# Varying a nanobody against LexA, step by step

The target is the SOS-response transcriptional repressor LexA from Burkholderiaceae: METAKIPWELIAEKLDRLGKKPAWLADQLGVGTNVTTNWKSRGGAPHSRAKALATIFKCSTDELLTGSQKLPVKSDTNIPTDAYNEFHTGDNFAAGPDLRPRWYPEISWVQAGMWTEIADNFVAAEDTKKYQCHIDLGQYGYVLRVDGLSMTAPQGVSPSFPPGMLLFVRPYEDAVPGKYVIAKRNGNTATFKKLSMIDGELYLEALNPNWPEQYMKVQHDDVICGVVMHAGFDL

The starting nanobody, numbered sequentially along the chain rather than by an antibody scheme: EVQLVESGGGLVQPGGSLRLSCAASGGLSSIYRMGWFRQAPGKEREFVAAILTGVGSTAYADSVKGRFTISADNSKNTAYLQMNSLKPEDTAVYYCAKIRLNGRKDWGQGTLVTVSS

Folding the sequences together gives this model.
Amino acid sequence: METAKIPWELIAEKLDRLGKKPAWLADQLGVGTNVTTNWKSRGGAPHSRAKALATIFKCSTDELLTGSQKLPVKSDTNIPTDAYNEFHTGDNFAAGPDLRPRWYPEISWVQAGMWTEIADNFVAAEDTKKYQCHIDLGQYGYVLRVDGLSMTAPQGVSPSFPPGMLLFVRPYEDAVPGKYVIAKRNGNTATFKKLSMIDGELYLEALNPNWPEQYMKVQHDDVICGVVMHAGFDL
Amino acid sequence: EVQLVESGGGLVQPGGSLRLSCAASGGLSSIYRMGWFRQAPGKEREFVAAILTGVGSTAYADSVKGRFTISADNSKNTAYLQMNSLKPEDTAVYYCAKIRLNGRKDWGQGTLVTVSS
């Protein structure tokens, strides 16, 4: 007898009401997309996920565990009642920004080059540094620390990414010219460059004009592993 | 939402030629590679050729260099694979792929090429 599953049909209905896909749900849960695919193929999610799913869907755990659908979840952005407004003389309130913490692990450049293969099973060690980012990097987002001079621009030129700077990376993002990217070639360690279009050709560009190969032509087997969404120092 | 329509497969004698076409539609217009892969019965799918659209930078598997030529018509989002001097070992299902810079591929349904007397 199997009674330990939250029905996939219920999960799918709630995703549809949010206009989201199962991959988004996997991202919110901090798991790989194979997890939600398995839930779909097996008819549902384990009951151990009920609390997380209830939080994400803003519904009760009882609704999930009983398999019945409750009335639509109340929006937590509703305008306050008249009594609420009367209690707040001279003040107006609006829905606040999304303050959910988004913490991302610092990984090595070797790990970044292998991230497609290892991210689903990645378990951060206790001493792994983690950094908060105001930009949603997705469940597989990570942080890299610049360790070379290829992206150090000339004095007075911006942007510049000197050694020690933190890069906040959204992996699997499709890149366009002008973006700063994490790229790899033939299983080499990942590298940090600007993706540039020059005379109709794509290059991985170093910002350091003295770098030995400042413009590396993008080859057919190069992979853009991720896009740098934010950069800064932890002072 | 990316759709790839392949054409041009068929039966040809050794030494003959075929031209494959792959028209891409759907998705956002961006920079990508169009590629051809092939899969013979009982073997893994293998790379044949790719072209970076807009630019024309090409790459070929060693087994087809000098015999196959990939090209693109960017105004039609179409890639072509001209296959000359065909050999029996070129017999396979040929798949077109749209290859994003992040390595993700969208595949066509495949077209059979048979090189036989």
């Amino acid at each position: 007898m199997e009674t330990a599953k939250i029905p996939w049909e219920l999960i799918a209905e709630k995703l549809d009401r949010l206009g989201k896909k199962p991959a988004w749900l996997a991202d919110q849960l901090g798991v790989g997309t194979n997890v939600t695919t398995n839930w779909k193929s097996r008819g549902g999610a384990p009951h151990s996920r009920a609390k997380a799913l209830a939080t994400i869907f803003k519904c009760s755990t009882d609704e999930l565990l009983t398999g019945s659908q409750k009335l639509p979840v109340k929006s937590d952005t509703n305008i306050p009642t008249d009594a609420y407004n009367e209690f707040h003389t001279g003040d107006n309130f609006a829905a606040g920004p999304d303050l959910r913490p988004r913490w991302y692990p610092e990984i090595s450049w070797v790990q970044a080059g292998m991230w497609t293969e290892i991210a689903d099973n990645f378990v951060a060690a206790e001493d792994t540094k983690k950094y908060q980012c105001h930009i949603d990097l997705g469940q597989y987002g990570y942080v890299l620390r610049v360790d070379g001079l290829s992206m150090t621009a000339p004095q007075g030129v911006s942007p510049s990414f000197p050694p020690g700077m933190l890069l906040f990376v959204r992996p699997y993002e499709d890149a366009v010219p002008g973006k700063y990217v994490i790229a790899k070639r033939n299983g080499n360690t990942a590298t940090f460059k600007k993706l540039s279009m020059i005379d109709g050709e794509l290059y991985l560009e170093a910002l350091n004009p003295n770098w030995p190969e400042q413009y590396m032509k993008v080859q057919h087997d190069d992979v853009i592993c991720g896009v740098v969404m934010h950069a800064g120092f932890d002072l | 939402e990316v759709q790839l329509v392949e054409s041009g497969g068929g039966l040809v004698q050794p030494g003959g030629s075929l031209r494959l076409s792959c028209a891409a539609s759907g998705g956002l217009s961006s920079i990508y590679r169009m590629g051809w892969f092939r899969q013979a019965p009982g073997k893994e799918r293998e790379f044949v050729a790719a072209i970076l659209t807009g630019v024309g930078s090409t790459a070929y598997a060693d087994s087809v260099k000098g015999r196959f030529t990939i090209s693109a018509d960017n105004s039609k989002n179409t890639a072509y694979l001209q296959m000359n001097s065909l050999k029996p070992e070129d017999t396979a299902v040929y798949y077109c792929a749209k290859i994003r810079l992040n390595g993700r591929k969208d595949w066509g349904q495949g077209t059979l090429v048979t090189v036989s007397s």

All structures and binding changes are computed, not measured, and reflect how a structure prediction model rates each variant's interface.

## 1. L52I and G54T

With L52I and G54T, both in the nanobody's CDR2, the modelled interface improves. L52 rests against the target's L202, whereas the branched I52 only grazes the target's V218. G54 has no lasting contact, but T54 brings a hydroxyl group and hydrogen bonds to the backbone of the target's G200.

The effects spread to CDR1. The nanobody's Y32 now lies against the target's E201 and L202 and hydrogen bonds to the L202 backbone. Meanwhile, the binder's I31 lets go of the target's P177, and its V55 leaves G200. The new hydrogen bonds may outweigh those losses, though neither change can be credited alone. This variant becomes the baseline.

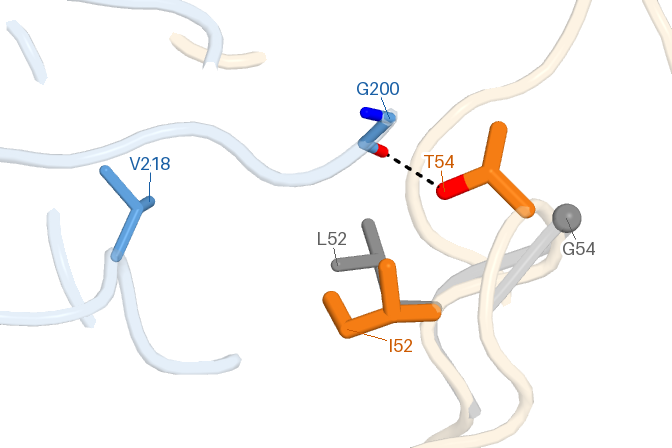
L52I and G54T near the target's G200 and V218, with old side chains in gray, new ones in orange and target residues in blue. Throughout, dashed lines are the polar contacts of just the one model drawn; the discussion ignores those that don't recur across predictions.

## 2. N102T

N102T, in CDR3, is predicted to diminish binding sharply. In the baseline, N102 only brushes the target's Y172, D174, V223 and I224. With threonine, the model cannot place the nanobody reliably.

Such light contacts hardly explain so large a loss. In the starting design, however, N102 hydrogen bonds to the Y172 backbone, so the reach and shape of its amide may matter. The baseline keeps N102.

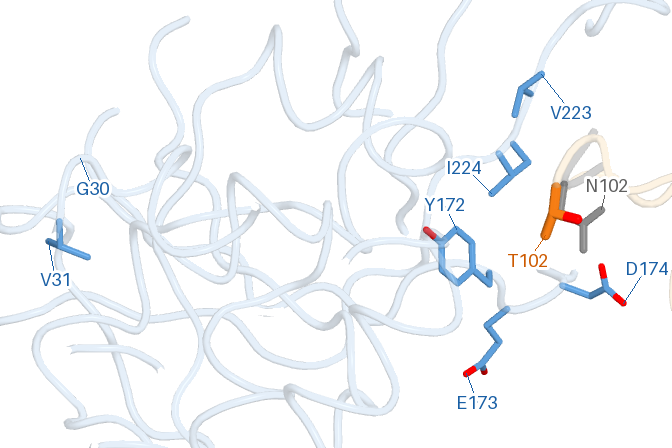
N102T with the target's Y172, D174, V223 and I224 among the surrounding residues.

## 3. Y32F

Changing CDR1's Y32 to phenylalanine makes the modelled interaction much weaker. The tyrosine sits against the target's E201 and L202 and hydrogen bonds to the L202 backbone, while the F32 variant has no dependable binding position.

Phenylalanine keeps the ring and lacks only the hydroxyl. That suggests this baseline's pose relies on the hydrogen bond, which ring packing alone cannot replace. The change is dropped.

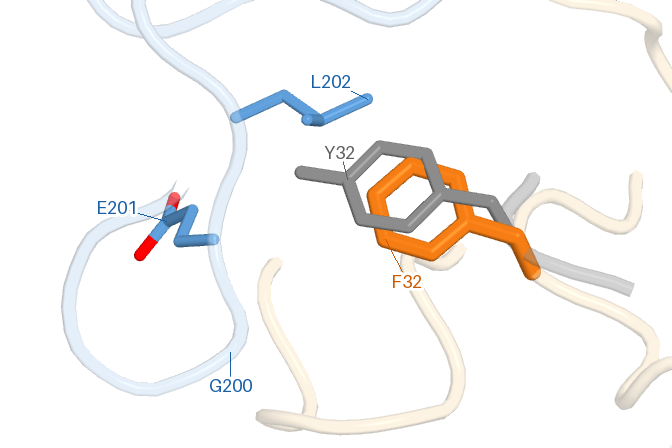
Y32F laid onto the baseline pose beside the target's G200, E201 and L202.

## 4. R33K

After R33K in CDR1, the modelled interface deteriorates badly. R33 leans on the target's H220 and hydrogen bonds to the backbone at Q219, H220 and D222. The lysine variant yields no trustworthy arrangement of the two proteins.

Both residues are positive, but arginine's flat, forked tip can reach several backbone oxygens at once. Lysine's single amino group probably cannot hold that network together in this pose. The baseline stands.

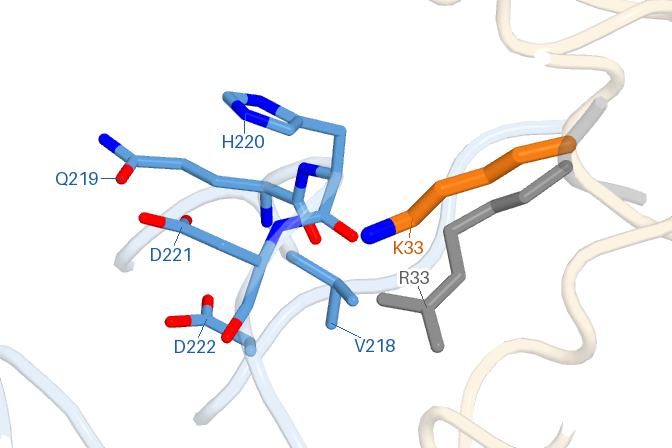
R33K laid onto the baseline pose next to the target's V218 through D222.

## 5. Y32P, A59S and R104L

Combining Y32P, A59S and R104L, one in each CDR, leaves the modelled interaction far weaker. Beforehand, Y32 engages the target's E201 and L202, A59 touches its H220, and R104 skims its G30 and V31. Afterwards, the nanobody's placement is uncertain.

Proline is a natural suspect, since it removes the ring and hydroxyl and restricts the loop's backbone. But serine also makes a small nonpolar contact polar, and leucine removes a charge, so the blame cannot be assigned. None is kept.

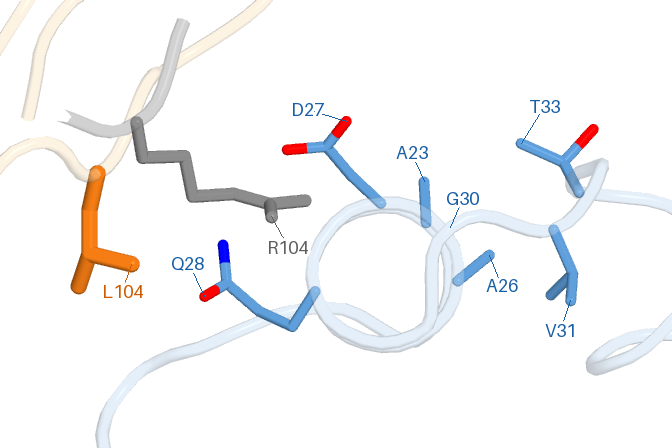
R104L near the target's D27, G30, V31 and T33.

## 6. Y32F and N102T

Together, Y32F and N102T are predicted to diminish binding severely. Y32's hydrogen bond to the target's L202 and N102's light touches around Y172 and I224 give way to a complex the model cannot settle on. Each change is damaging alone on this baseline, and neither compensates for the other. Both are discarded.

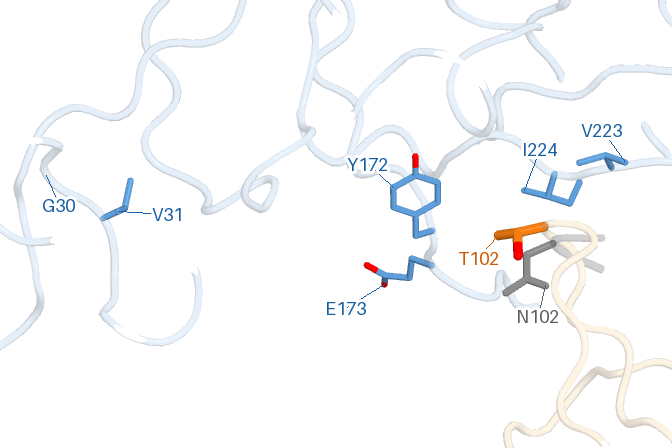
N102T, from the paired variant, near the target's Y172, E173, V223 and I224.

## 7. N102Q

The change N102Q makes the modelled interface deteriorate steeply. Glutamine retains the amide with which asparagine approaches the target's Y172, D174, V223 and I224, but carries it one carbon farther out. No convincing pose results.

An amide alone is therefore not enough, and length or the loop's own shape may be what counts. N102 stays.

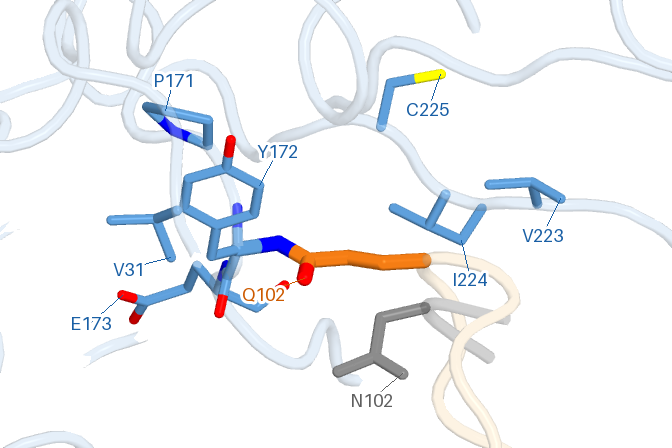
N102Q beside the target's P171, Y172, E173, V223 and I224.

## 8. T54K and R100S

With T54K in CDR2 and R100S in CDR3, the modelled interaction gets much weaker. T54 hydrogen bonds to the backbone of the target's G200, while R100 has no persistent partner in this baseline. The variant cannot be positioned with confidence.

A long, flexible lysine may be a poor substitute for threonine's short-range bond. Serine, for its part, cannot form the salt bridge that R100 makes with the target's D174 in the starting design. Either could matter, and neither change is adopted.

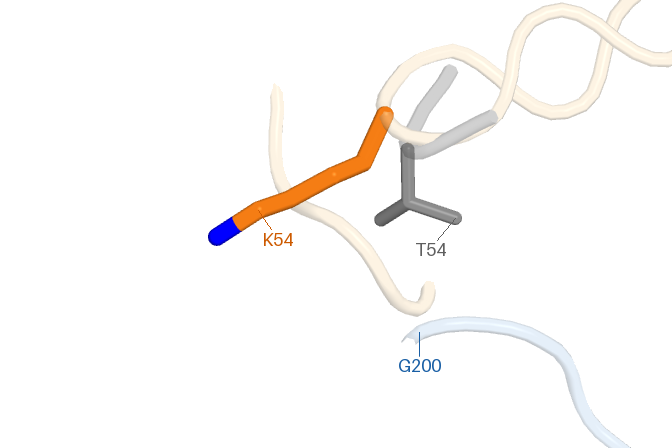
T54K laid onto the baseline pose near the target's G200.

## 9. I52V and R104G

I52V in CDR2, paired with R104G in CDR3, is predicted to diminish binding greatly. I52 only just reaches the target's V218, and R104 makes glancing contact with its G30 and V31. Once both are shortened, no reliable pose remains.

These faint contacts do not account for the result. Valine might leave a small gap, or glycine might loosen CDR3, but the pair does not separate those ideas. The baseline is unchanged.

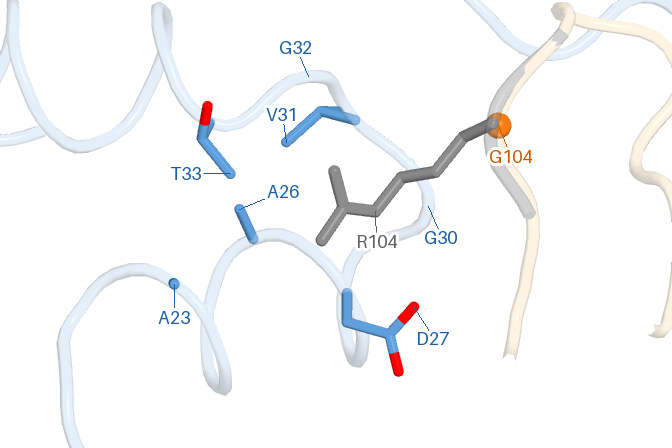
R104G laid onto the baseline pose near the target's D27, G30, V31 and T33.

## 10. N102I

When CDR3 takes N102I, the modelled interface deteriorates heavily. A hydrophobic side chain might seem suited to the target's V223 and I224, which N102 brushes along with Y172 and D174, yet the model finds no firm placement.

Threonine, glutamine and isoleucine differ in polarity, length and branching, and all fare poorly here. The position seems to need asparagine's particular geometry, so the baseline retains it.

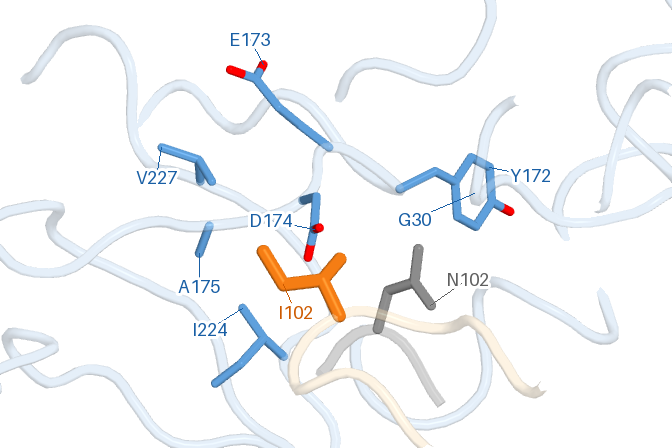
N102I laid onto the baseline pose near the target's Y172, E173, D174 and I224.

## 11. T53W and K105Y

Introducing T53W in CDR2 and K105Y in CDR3 makes the modelled interaction far weaker. Neither original residue touches the target consistently, and the variant's binding position is unresolved.

Lost contacts offer no explanation. One or both bulky rings might disturb the loops that present neighboring residues to the target. Both changes are set aside.

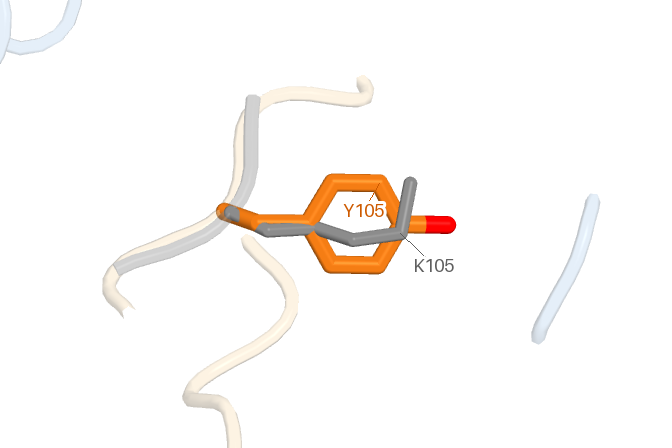
K105Y laid onto the baseline pose, with no target residue close enough to draw.

## 12. T53V

On its own, T53V in CDR2 is predicted to diminish binding drastically. T53 has no stable contact with the target, and with valine the nanobody has no credible pose.

Valine is nearly the same shape as threonine but has a methyl in place of the hydroxyl. Tryptophan lacks that hydroxyl too, so it may help support the nanobody's own loop, although the interface contacts cannot show this. T53 remains.

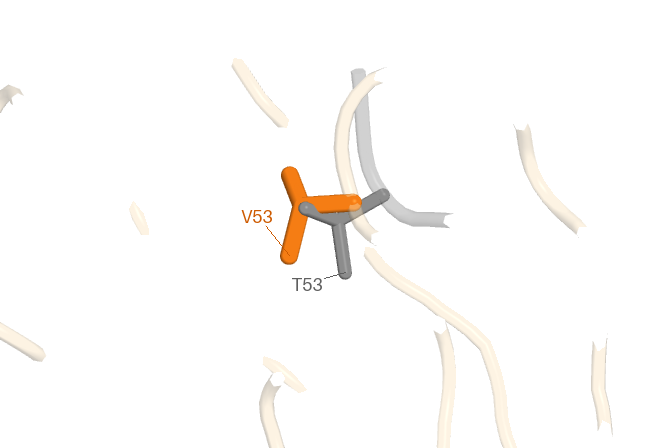
T53V, with no target residue near enough to be shown.

## 13. R33K, V55S and A59R

With R33K in CDR1 and V55S and A59R in CDR2, the modelled interaction gets stronger. The pose shifts. Where R33 bonds to the target's backbone at Q219, H220 and D222, K33 bonds only to that of H220. V55 rests on the target's E201, which the smaller S55 scarcely reaches. R59 keeps alanine's contact with H220 and adds a salt bridge to the target's acidic D221.

Other binder residues follow. I52 settles against H220 and S57 gains a backbone hydrogen bond with it, while framework residue F47 moves off it. Y32 picks up the target's V218, losing its E201 contact and its hydrogen bond to L202.

R33K alone is harmful, so its effect depends on its partners. The new salt bridge plausibly anchors a pose that no longer needs R33's network, but no variant isolates A59R or V55S. All three enter the baseline.

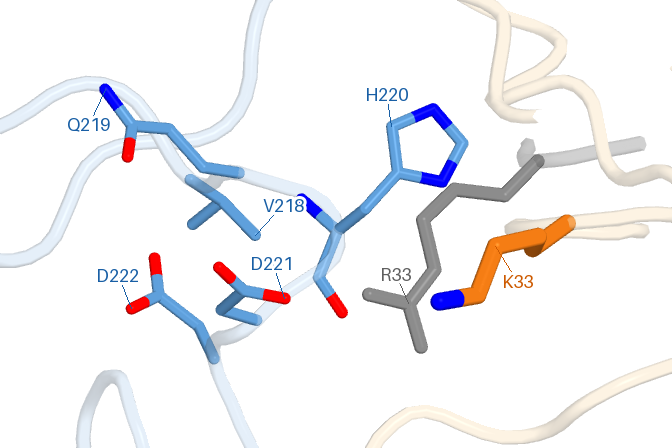
R33K, from the triple variant, beside the target's Q219, H220, D221 and D222.

## 14. Y32F

Applied to this baseline, Y32F is predicted to boost binding. Y32 lies against the target's L202 and V218, and F32 keeps both contacts. In CDR3, R100 regains its salt bridge with the target's D174, and N102 also presses against that residue.

The contrast with variant 3 probably comes from the shifted pose. There, tyrosine makes a hydrogen bond. Here that bond is already gone, and a nonpolar ring suits two hydrophobic neighbors without leaving a hydroxyl unpaired. The change is kept.

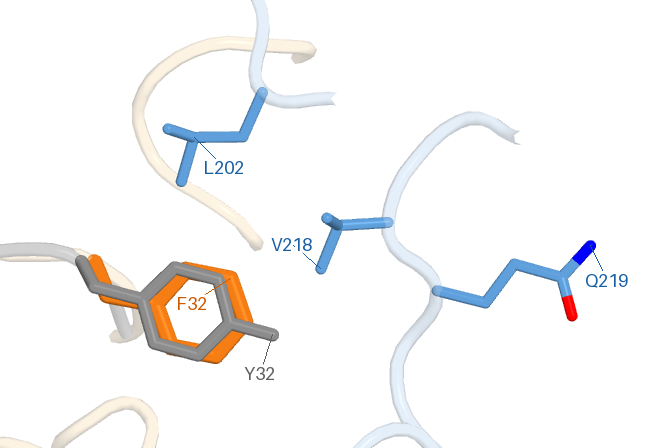
Y32F beside the target's L202, V218 and Q219.

## What the predictions favor against LexA

Variant 14 is the best design, carrying Y32F, R33K, L52I, G54T, V55S and A59R. Its modelled interface improves greatly on the starting one, although confidence in that interface is only moderate.

Its sequence is: EVQLVESGGGLVQPGGSLRLSCAASGGLSSIFKMGWFRQAPGKEREFVAAIITTSGSTRYADSVKGRFTISADNSKNTAYLQMNSLKPEDTAVYYCAKIRLNGRKDWGQGTLVTVSS

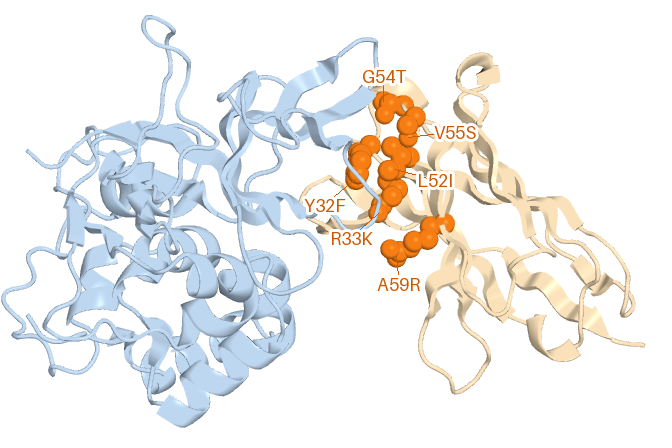
The final complex, with the target in pale blue, the nanobody in pale orange and side chains that differ from the start as orange spheres.

The predictions favor a binder that surrounds the target's H220 with both packing and hydrogen bonds, supplied here by K33, I52, S57 and R59. They also favor long, positive side chains facing two target aspartates: R59 for D221 and R100 for D174.

The target's L202, V218 and I224 suit nonpolar partners. The binder's F32 covers L202 and V218, while L101 contacts L202 and I224 and forms a backbone-to-backbone hydrogen bond with I224. Beside it, asparagine is the preferred residue at 102, bonding to the backbone of the target's Y172.

The predictions argue against replacing N102 or T53, even though both can look unimportant from their contacts. They also warn against trimming hydrogen-bonding groups at binder positions 32 and 33 while the pose still uses them. Phenylalanine and lysine are favored there only in the shifted arrangement that includes S55 and R59.